# Shaping a nanobody against carbon monoxide dehydrogenase subunit G

A phenylalanine on a loop marks our site on carbon monoxide dehydrogenase subunit G from Pseudonocardiaceae, offering a binder both an aromatic ring and backbone for hydrogen bonding.

Target: MITLTGRFDTPADAAALLALHGGPEALAAVPTLRGVRRDASGGIRAAFSPRGTFVPMPFALTVSVERASATGAQLAVRATRGQTAVDVQLRLGFEPSTSGTTVSWAADVSVRGTGATVGQRVVRDLVYAAIDEILRDTAAVA

Starting nanobody: QVQLQESGGGLVQAGGSLRLSCAASGNTSGIGDMGWYRQAPGKEREFVAAISWDGLTAYADSVKGRFTISRDNAKNTVYLQMNSLKPEDTAVYYCASGYRPYWGQGTQVTVSS

Computed backbone of the complex, before any changes:
């Protein structure tokens, strides 16, 4: 299990970030996501292709909101491709700033399946970039 | 750092076969997915074939059925078996590895009619 962290600033305020509903409309605007839809359990499903990827083999994503408040959220994310599964427990924090909101995030990442030990560094870098880019893209539409 | 060395290129008659190899060295924990791109003179680099770390494969439509990608993870090497070669396959073939990939120096494949 690997812990990753990041942060960025956005002009959106915290209420606008929460009002995105975790819904398919906001995520559908993210260039690395395709086929974004809500499933029967209330979670979100999508196909994820990392930005800059040289391979046309997307991951299947499932996203569930476990907790949400004015100051943050906790999400469970699962990404699968072939026999590889990546589980992410993502925690978001929203702190007001003079020009909007500072978004902080922390992710506990577990990788399972055949070949997980091969390419661990690639998976770490991919997950970091994916989280950072998706969160920034989502915040931009708020 | 990962370094990629392509080999196996050369001159071949149309209808012939070549087998390209790409050996990775250095910090091989960063290898991940591997694949091949090619670039003909005056054209953009184009996708040819890729193989994921867990063995999924993908091919460009122009090579499907003629090319086969495989990998040997113990040797950190990817192979491209190219059969039924056409003059249109003439290009420098580049190996790539990783998410934001490292690139090899390329190996020339020339298919004469």
């Amino acid at each position: 299990m690997i812990t990753l962290t990041g942060r960025f600033d956005t002009p959106a305020d915290a209420a606008a970030l929460l009002a995105l509903h975790g819904g398919p409309e906001a995520l559908a605007a993210v260039p690395t996501l395709r086929g974004v839809r809500r499933d029967a359990s209330g979670g979100i499903r999508a196909a994820f292709s990392p930005r800059g990827t040289f391979v046309p083999m997307p991951f299947a994503l499932t996203v569930s909101v476990e907790r949400a408040s004015a100051t943050g959220a906790q999400l469970a994310v699962r990404a699968t491709r072939g026999q590889t599964a990546v589980d992410v427990q993502l925690r978001l924090g929203f702190e007001p700033s003079t020009s909007g909101t500072t978004v902080s995030w922390a992710a506990d990442v577990s990788v399972r399946g055949t070949g997980a030990t091969v390419g661990q560094r690639v998976v770490r870098d991919l997950v970091y970039a994916a989280i950072d880019e998706i969160l920034r893209d989502t915040a931009a539409v708020a | 750092q990962v370094q990629l060395q392509e080999s196996g290129g050369g001159l071949v008659q149309a209808g012939g076969s070549l087998r390209l190899s790409c050996a990775a060295s250095g910090n091989t924990s960063g290898i991940g997915d591997m694949g091949w791109y090619r670039q003909a003179p005056g054209k953009e680099r184009e996708f040819v074939a890729a193989i994921s770390w867990d063995g999924l494969t993908a091919y460009a439509d122009s090579v499907k059925g003629r090319f086969t990608i495989s990998r040997d993870n113990a040797k950190n090497t990817v192979y491209l078996q190219m059969n039924s070669l056409k003059p249109e396959d003439t290009a420098v073939y580049y190996c790539a590895s990783g998410y934001r990939p490292y690139w090899g120096q390329g190996t020339q494949v020339t298919v004469s009619s």

Every structure and outcome here is computed, not measured. Numbering is sequential along each chain, without an antibody scheme. Each candidate changes the template, our best nanobody so far.

Initially, the binder's Tyr37, Phe47, Ala50 and Ser52 cover the target loop from Phe54 to Met57, while its Asp33 forms a salt bridge with target Arg81.

## p.Gly32Asp

Q: Gly32 in CDR1 grazes target Val122. Is the p.Gly32Asp candidate a stronger binder?

A: No, it is predicted to be weaker, and the template stands. No reliable pose emerges; a carboxylate may be unwelcome beside valine.

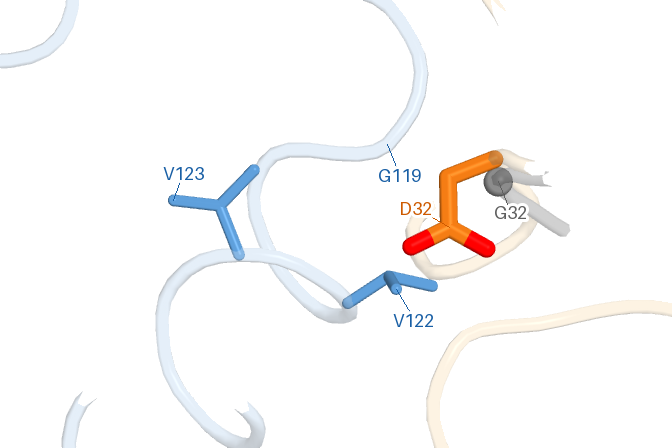
Here p.Gly32Asp appears with target Gly119, Val122 and Val123, the old residue gray, the new orange and the target's blue. Only one of the repeated predictions is pictured each time, with dashes for its possible hydrogen bonds; the discussion ignores those that don't recur across predictions.

## p.Asp54Gly

Q: Asp54 in CDR2 hydrogen-bonds to target Thr84. How does p.Asp54Gly affect the bound state?

A: The modelled complex is stabilised, and this becomes the template. Gly54 only brushes target Thr84, Thr114 and Gly115. Perhaps stripping water from aspartate costs more than its hydrogen bond repays.

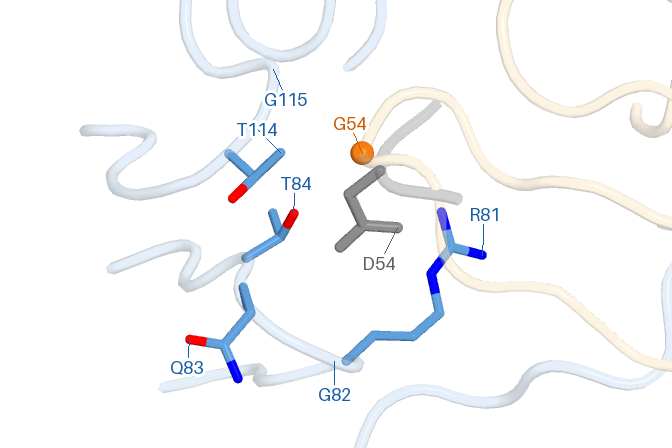
The p.Asp54Gly change is shown with target Arg81, Thr84, Thr114 and Gly115.

## p.Ser29Ile + p.Ser97Thr

Q: Ser29 in CDR1 skims target Arg121, and Ser97 in CDR3 skims target Phe54. Gain, loss or no change from p.Ser29Ile + p.Ser97Thr?

A: A predicted gain, and both carry forward. Ile29 rests against target Arg121, plausibly along its hydrocarbon stem, while Thr97 makes no lasting contact. Neither change can be credited alone.

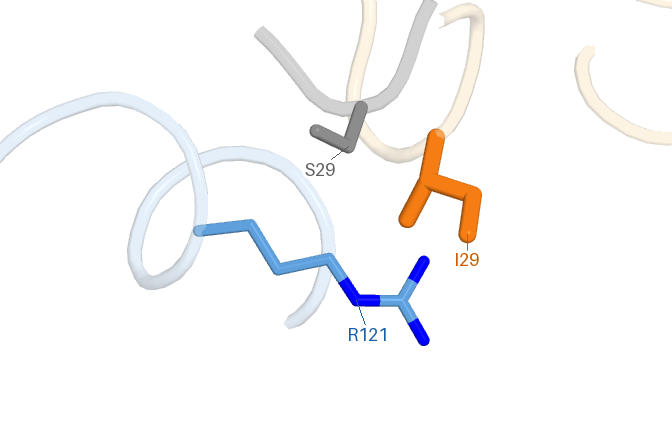
The p.Ser29Ile change appears beside target Arg121.

## p.Ile29Trp + p.Gly54Ser

Q: Binder Ile29 leans on target Arg121, and binder Gly54 brushes target Thr84, Thr114 and Gly115. Would p.Ile29Trp + p.Gly54Ser be a step backward?

A: Yes, predicted binding worsens sharply, so we keep neither. The pose is uncertain, but either larger residue could crowd the interface.

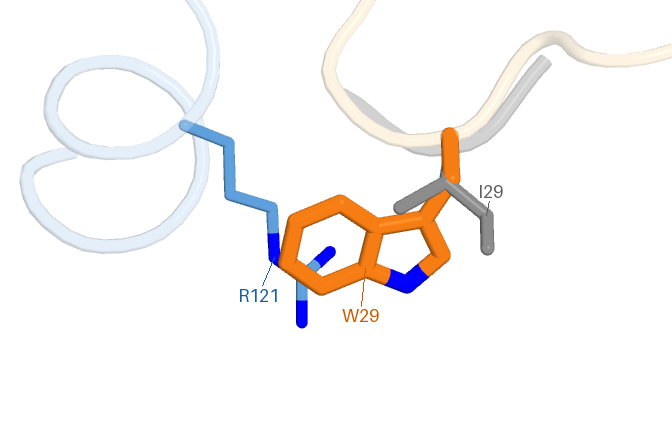
The p.Ile29Trp change appears beside target Arg121.

## p.Leu56Trp + p.Arg100Leu

Q: Leu56 in CDR2 lies against target Met57 and Arg81; Arg100 in CDR3 shares a backbone hydrogen bond with target Gly52. Should we expect p.Leu56Trp + p.Arg100Leu to boost binding?

A: No, expect a steep decline, with no dependable pose. Tryptophan's bulk or the lost charge could be responsible, and both changes are dropped.

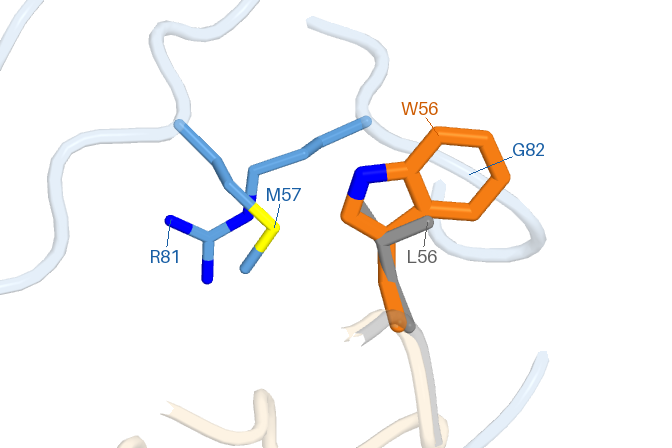
Target Met57, Arg81 and Gly82 accompany p.Leu56Trp.

## p.Ile29Ser + p.Pro101Arg

Q: Binder Ile29 meets target Arg121, and Pro101 in CDR3 presses against target Phe54. Does p.Ile29Ser + p.Pro101Arg make a stronger binder?

A: No, the prediction is far weaker and the placement uncertain, so the template stays. Proline's rigid ring may suit the phenylalanine, although reverting position 29 could also contribute.

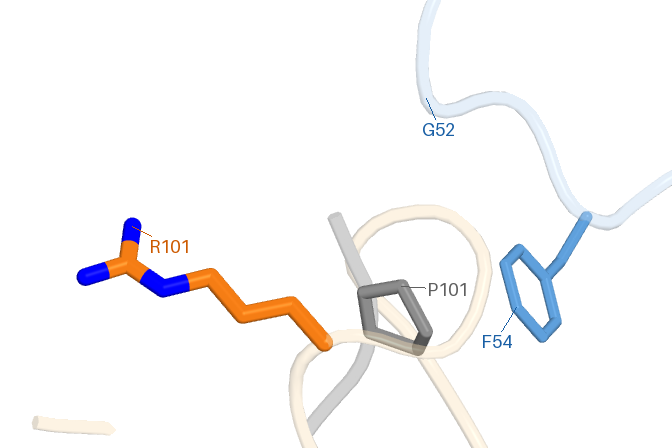
Target Gly52 and Phe54 are drawn with p.Pro101Arg.

## p.Tyr99Arg

Q: Tyr99 in CDR3 nestles against target Pro50, Gly52 and Leu126. What does p.Tyr99Arg do to the bound state?

A: The computed complex is greatly destabilised, and tyrosine stays. No trustworthy pose results; this nonpolar patch probably prefers a ring to a charge.

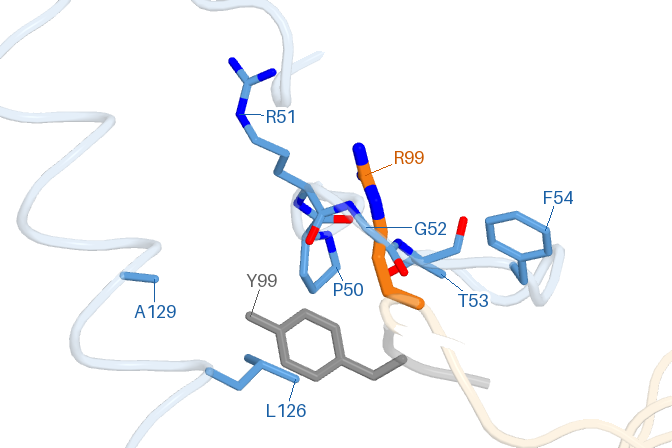
The p.Tyr99Arg change is shown with target Pro50, Gly52, Phe54 and Leu126.

## p.Ser52Tyr

Q: Ser52 in CDR2 sits against target Met57. Gain, loss or no change from p.Ser52Tyr?

A: A large predicted loss, so we retain serine. The candidate cannot be placed reliably, perhaps because a ring overfills this space.

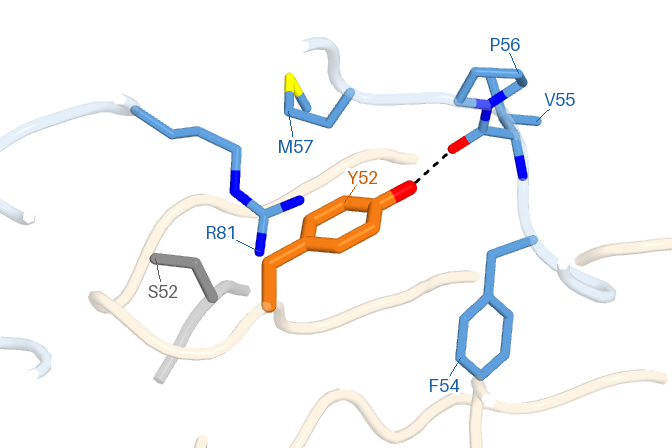
Target Phe54 through Met57 and Arg81 appear with p.Ser52Tyr.

## p.Gly32Asp on the current template

Q: Binder Gly32 still grazes target Val122. Would p.Gly32Asp be a step backward in this setting?

A: Yes, modelled binding worsens greatly, and glycine stays. Asp32 also only grazes that valine. Binder Trp53 gains target Val111 but loses target Phe59 and Val122, and binder Ile29 loses its packing with target Arg121. Aspartate seems to disturb its neighbours.

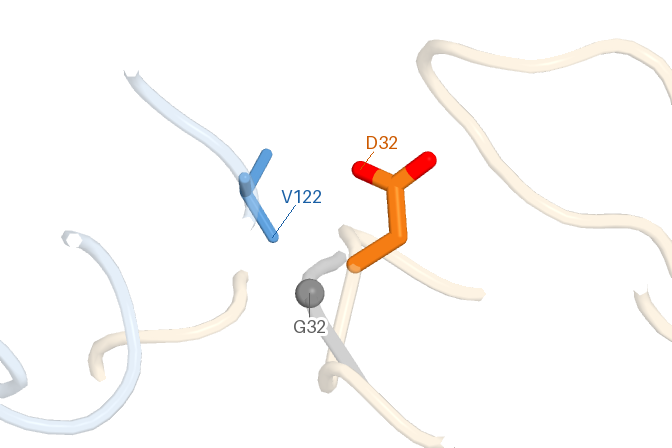
The p.Gly32Asp change appears beside target Val122.

## p.Leu56Ile

Q: Binder Leu56 contacts target Met57 and Arg81. Should we expect a boost from p.Leu56Ile?

A: No, expect a marked decline; leucine remains. The pose is unresolved. These isomers match in size, so branching nearer the backbone may spoil the fit.

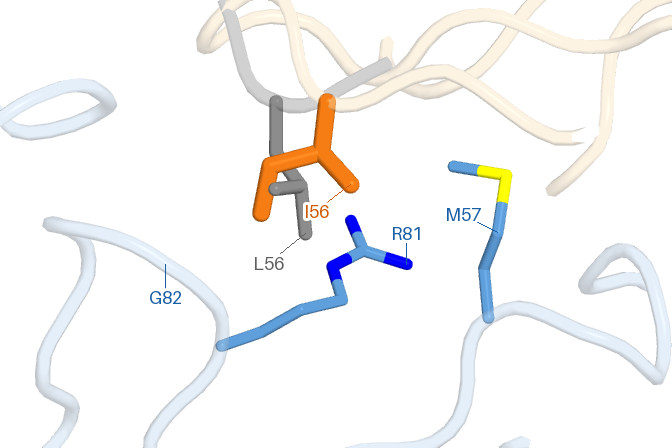
Target Met57, Arg81 and Gly82 accompany p.Leu56Ile.

## p.Ser52Asn

Q: Binder Ser52 adjoins target Met57. Is the p.Ser52Asn candidate a stronger binder?

A: No, it is predicted to be much weaker, lacks a convincing pose and is set aside. Asparagine and tyrosine are both larger than serine, suggesting limited room.

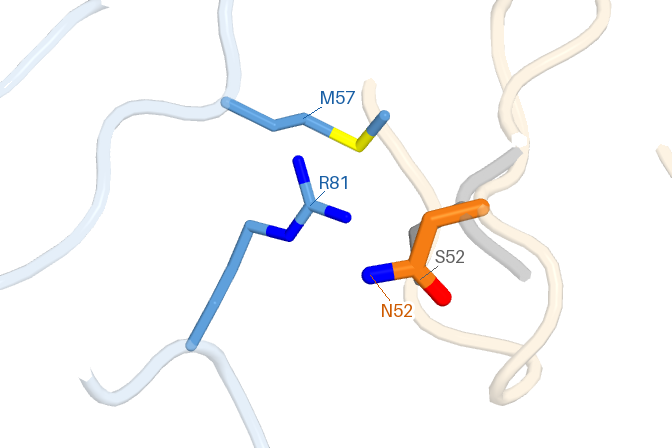
Target Met57 and Arg81 are drawn with p.Ser52Asn.

## p.Asp33Tyr + p.Thr57Val

Q: Asp33 in CDR1 touches target Val55 and pairs with target Arg81; Thr57 in CDR2 skims target Met57. How does p.Asp33Tyr + p.Thr57Val affect the bound state?

A: The predicted complex is severely destabilised, and neither change survives. Losing the salt bridge is a plausible cause, but paired changes and an uncertain pose leave that open.

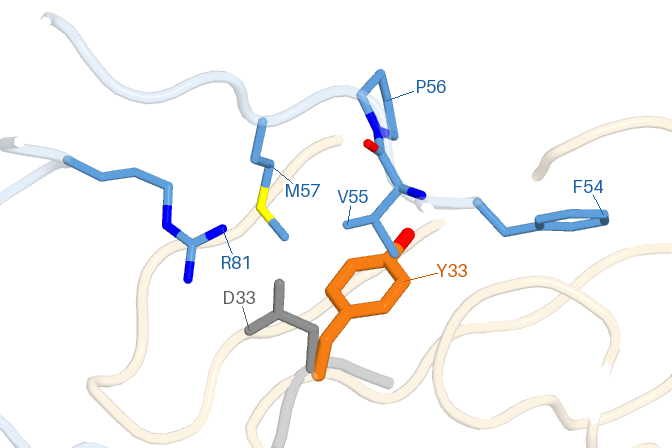
The p.Asp33Tyr change is shown with target Phe54 through Met57 and Arg81.

## p.Leu56Phe + p.Pro101Thr

Q: Binder Leu56 meets target Met57 and Arg81, while binder Pro101 meets target Phe54. Gain, loss or no change from p.Leu56Phe + p.Pro101Thr?

A: A heavy computed loss, without a reliable pose, so the template holds. Either change could disrupt close nonpolar packing.

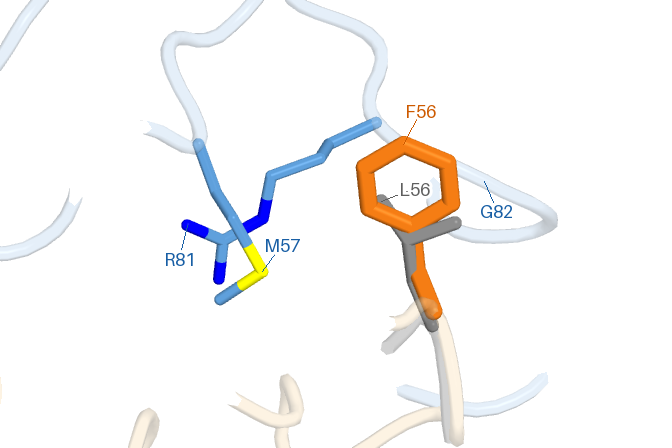
Target Met57, Arg81 and Gly82 appear with p.Leu56Phe.

## p.Ile31Glu

Q: Ile31 in CDR1 lightly contacts target Val118 and Val122. Would p.Ile31Glu be a step backward?

A: Yes, predicted binding falls sharply, and isoleucine stays. Glu31 brushes only target Val118, while binder Ile29 and Trp53 lose their packing with target Arg121 and Val122, respectively. This greasy helix face probably disfavours a carboxylate.

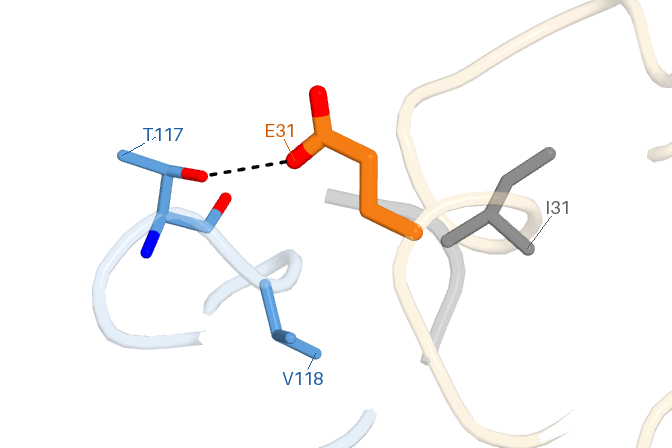
Target Thr117 and Val118 are drawn with p.Ile31Glu.

## p.Tyr99Asp

Q: Binder Tyr99 covers target Pro50, Gly52 and Leu126. Should we expect p.Tyr99Asp to boost binding?

A: No, expect a large decline; we keep tyrosine. The pose shifts, with Asp99 touching target Phe54 and hydrogen-bonding to the backbone of target Thr53 and Val55. Binder Asp33 moves onto target Gly52 through Phe54, both it and binder Ala50 leave target Val55, and binder Tyr37 loses its hydrogen bond. The new bonds apparently cannot replace the original fit.

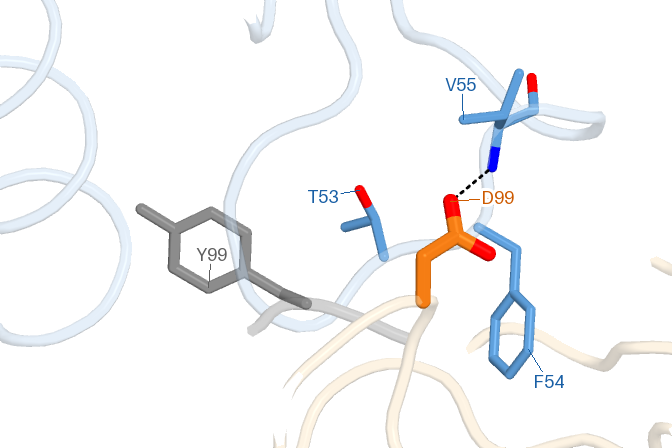
Target Thr53, Phe54 and Val55 accompany p.Tyr99Asp.

## p.Gly30Ser

Q: Gly30 in CDR1 grazes target Arg121 and Val122. Is the p.Gly30Ser candidate a stronger binder?

A: Yes, it is predicted to be stronger and becomes the template. Ser30 additionally brushes target Val118, yet binder Ile29 and Trp53 lose their packing with target Arg121 and Gly115, respectively. These contacts do not explain the gain; serine might steady the loop.

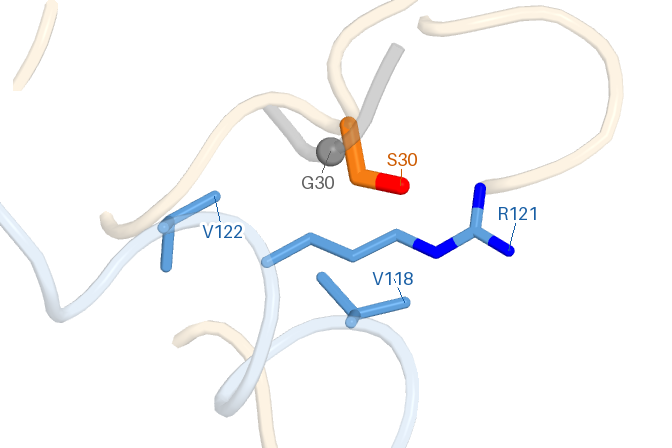
The p.Gly30Ser change is shown with target Val118, Arg121 and Val122.

## p.Leu56Ile on the current template

Q: Binder Leu56 now rests against target Met57, Arg81 and Gly82. What does p.Leu56Ile do to this bound state?

A: The modelled complex is strongly destabilised, so leucine stays. Ile56 retains only target Arg81; binder Trp53 gains target Leu126, while binder Tyr99 loses target Pro50. Leucine's shape seems better able to span this surface.

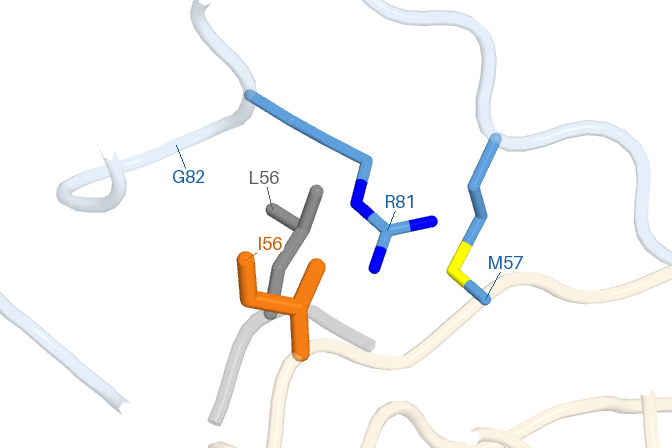
Target Met57, Arg81 and Gly82 are drawn with p.Leu56Ile.

## What this target wants

The best design carries p.Ser29Ile + p.Gly30Ser + p.Asp54Gly + p.Ser97Thr. It is predicted to bind far better than the starting nanobody, with a confidently modelled interface.

Final nanobody: QVQLQESGGGLVQAGGSLRLSCAASGNTISIGDMGWYRQAPGKEREFVAAISWGGLTAYADSVKGRFTISRDNAKNTVYLQMNSLKPEDTAVYYCATGYRPYWGQGTQVTVSS

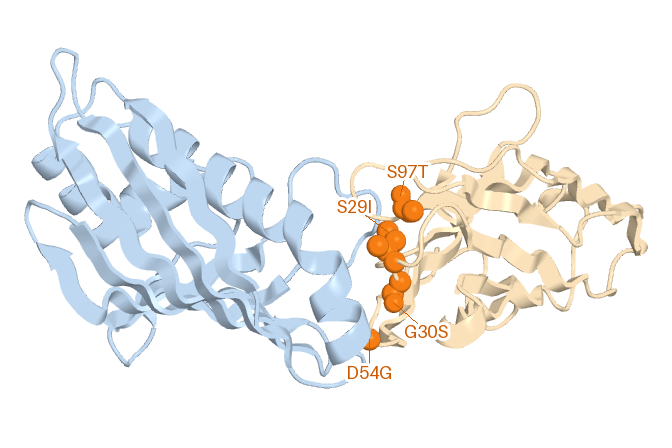
The final complex shows the target in pale blue and the binder in pale orange, with changed side chains as orange spheres.

The predictions favour rings around target Phe54, supplied by binder Tyr37, Pro101 and Trp103. Binder Gly98 and Arg100 hold that loop through backbone hydrogen bonds, and salt bridges join binder Asp33 to target Arg81 and binder Arg100 to target Glu133. Binder Trp53 spans target strands and helix. None of these positions is tested alone.

Single changes give firmer guidance: the models prefer a binder with small serine at 52, leucine at 56 and aromatic tyrosine at 99. Facing the target helix, they favour serine at 30, nonpolar isoleucine at 31 and glycine at 32; glycine also beats aspartate at 54. They disfavour acids at 31 and 32, extra bulk at 52, altered branching at 56 and charge at 99.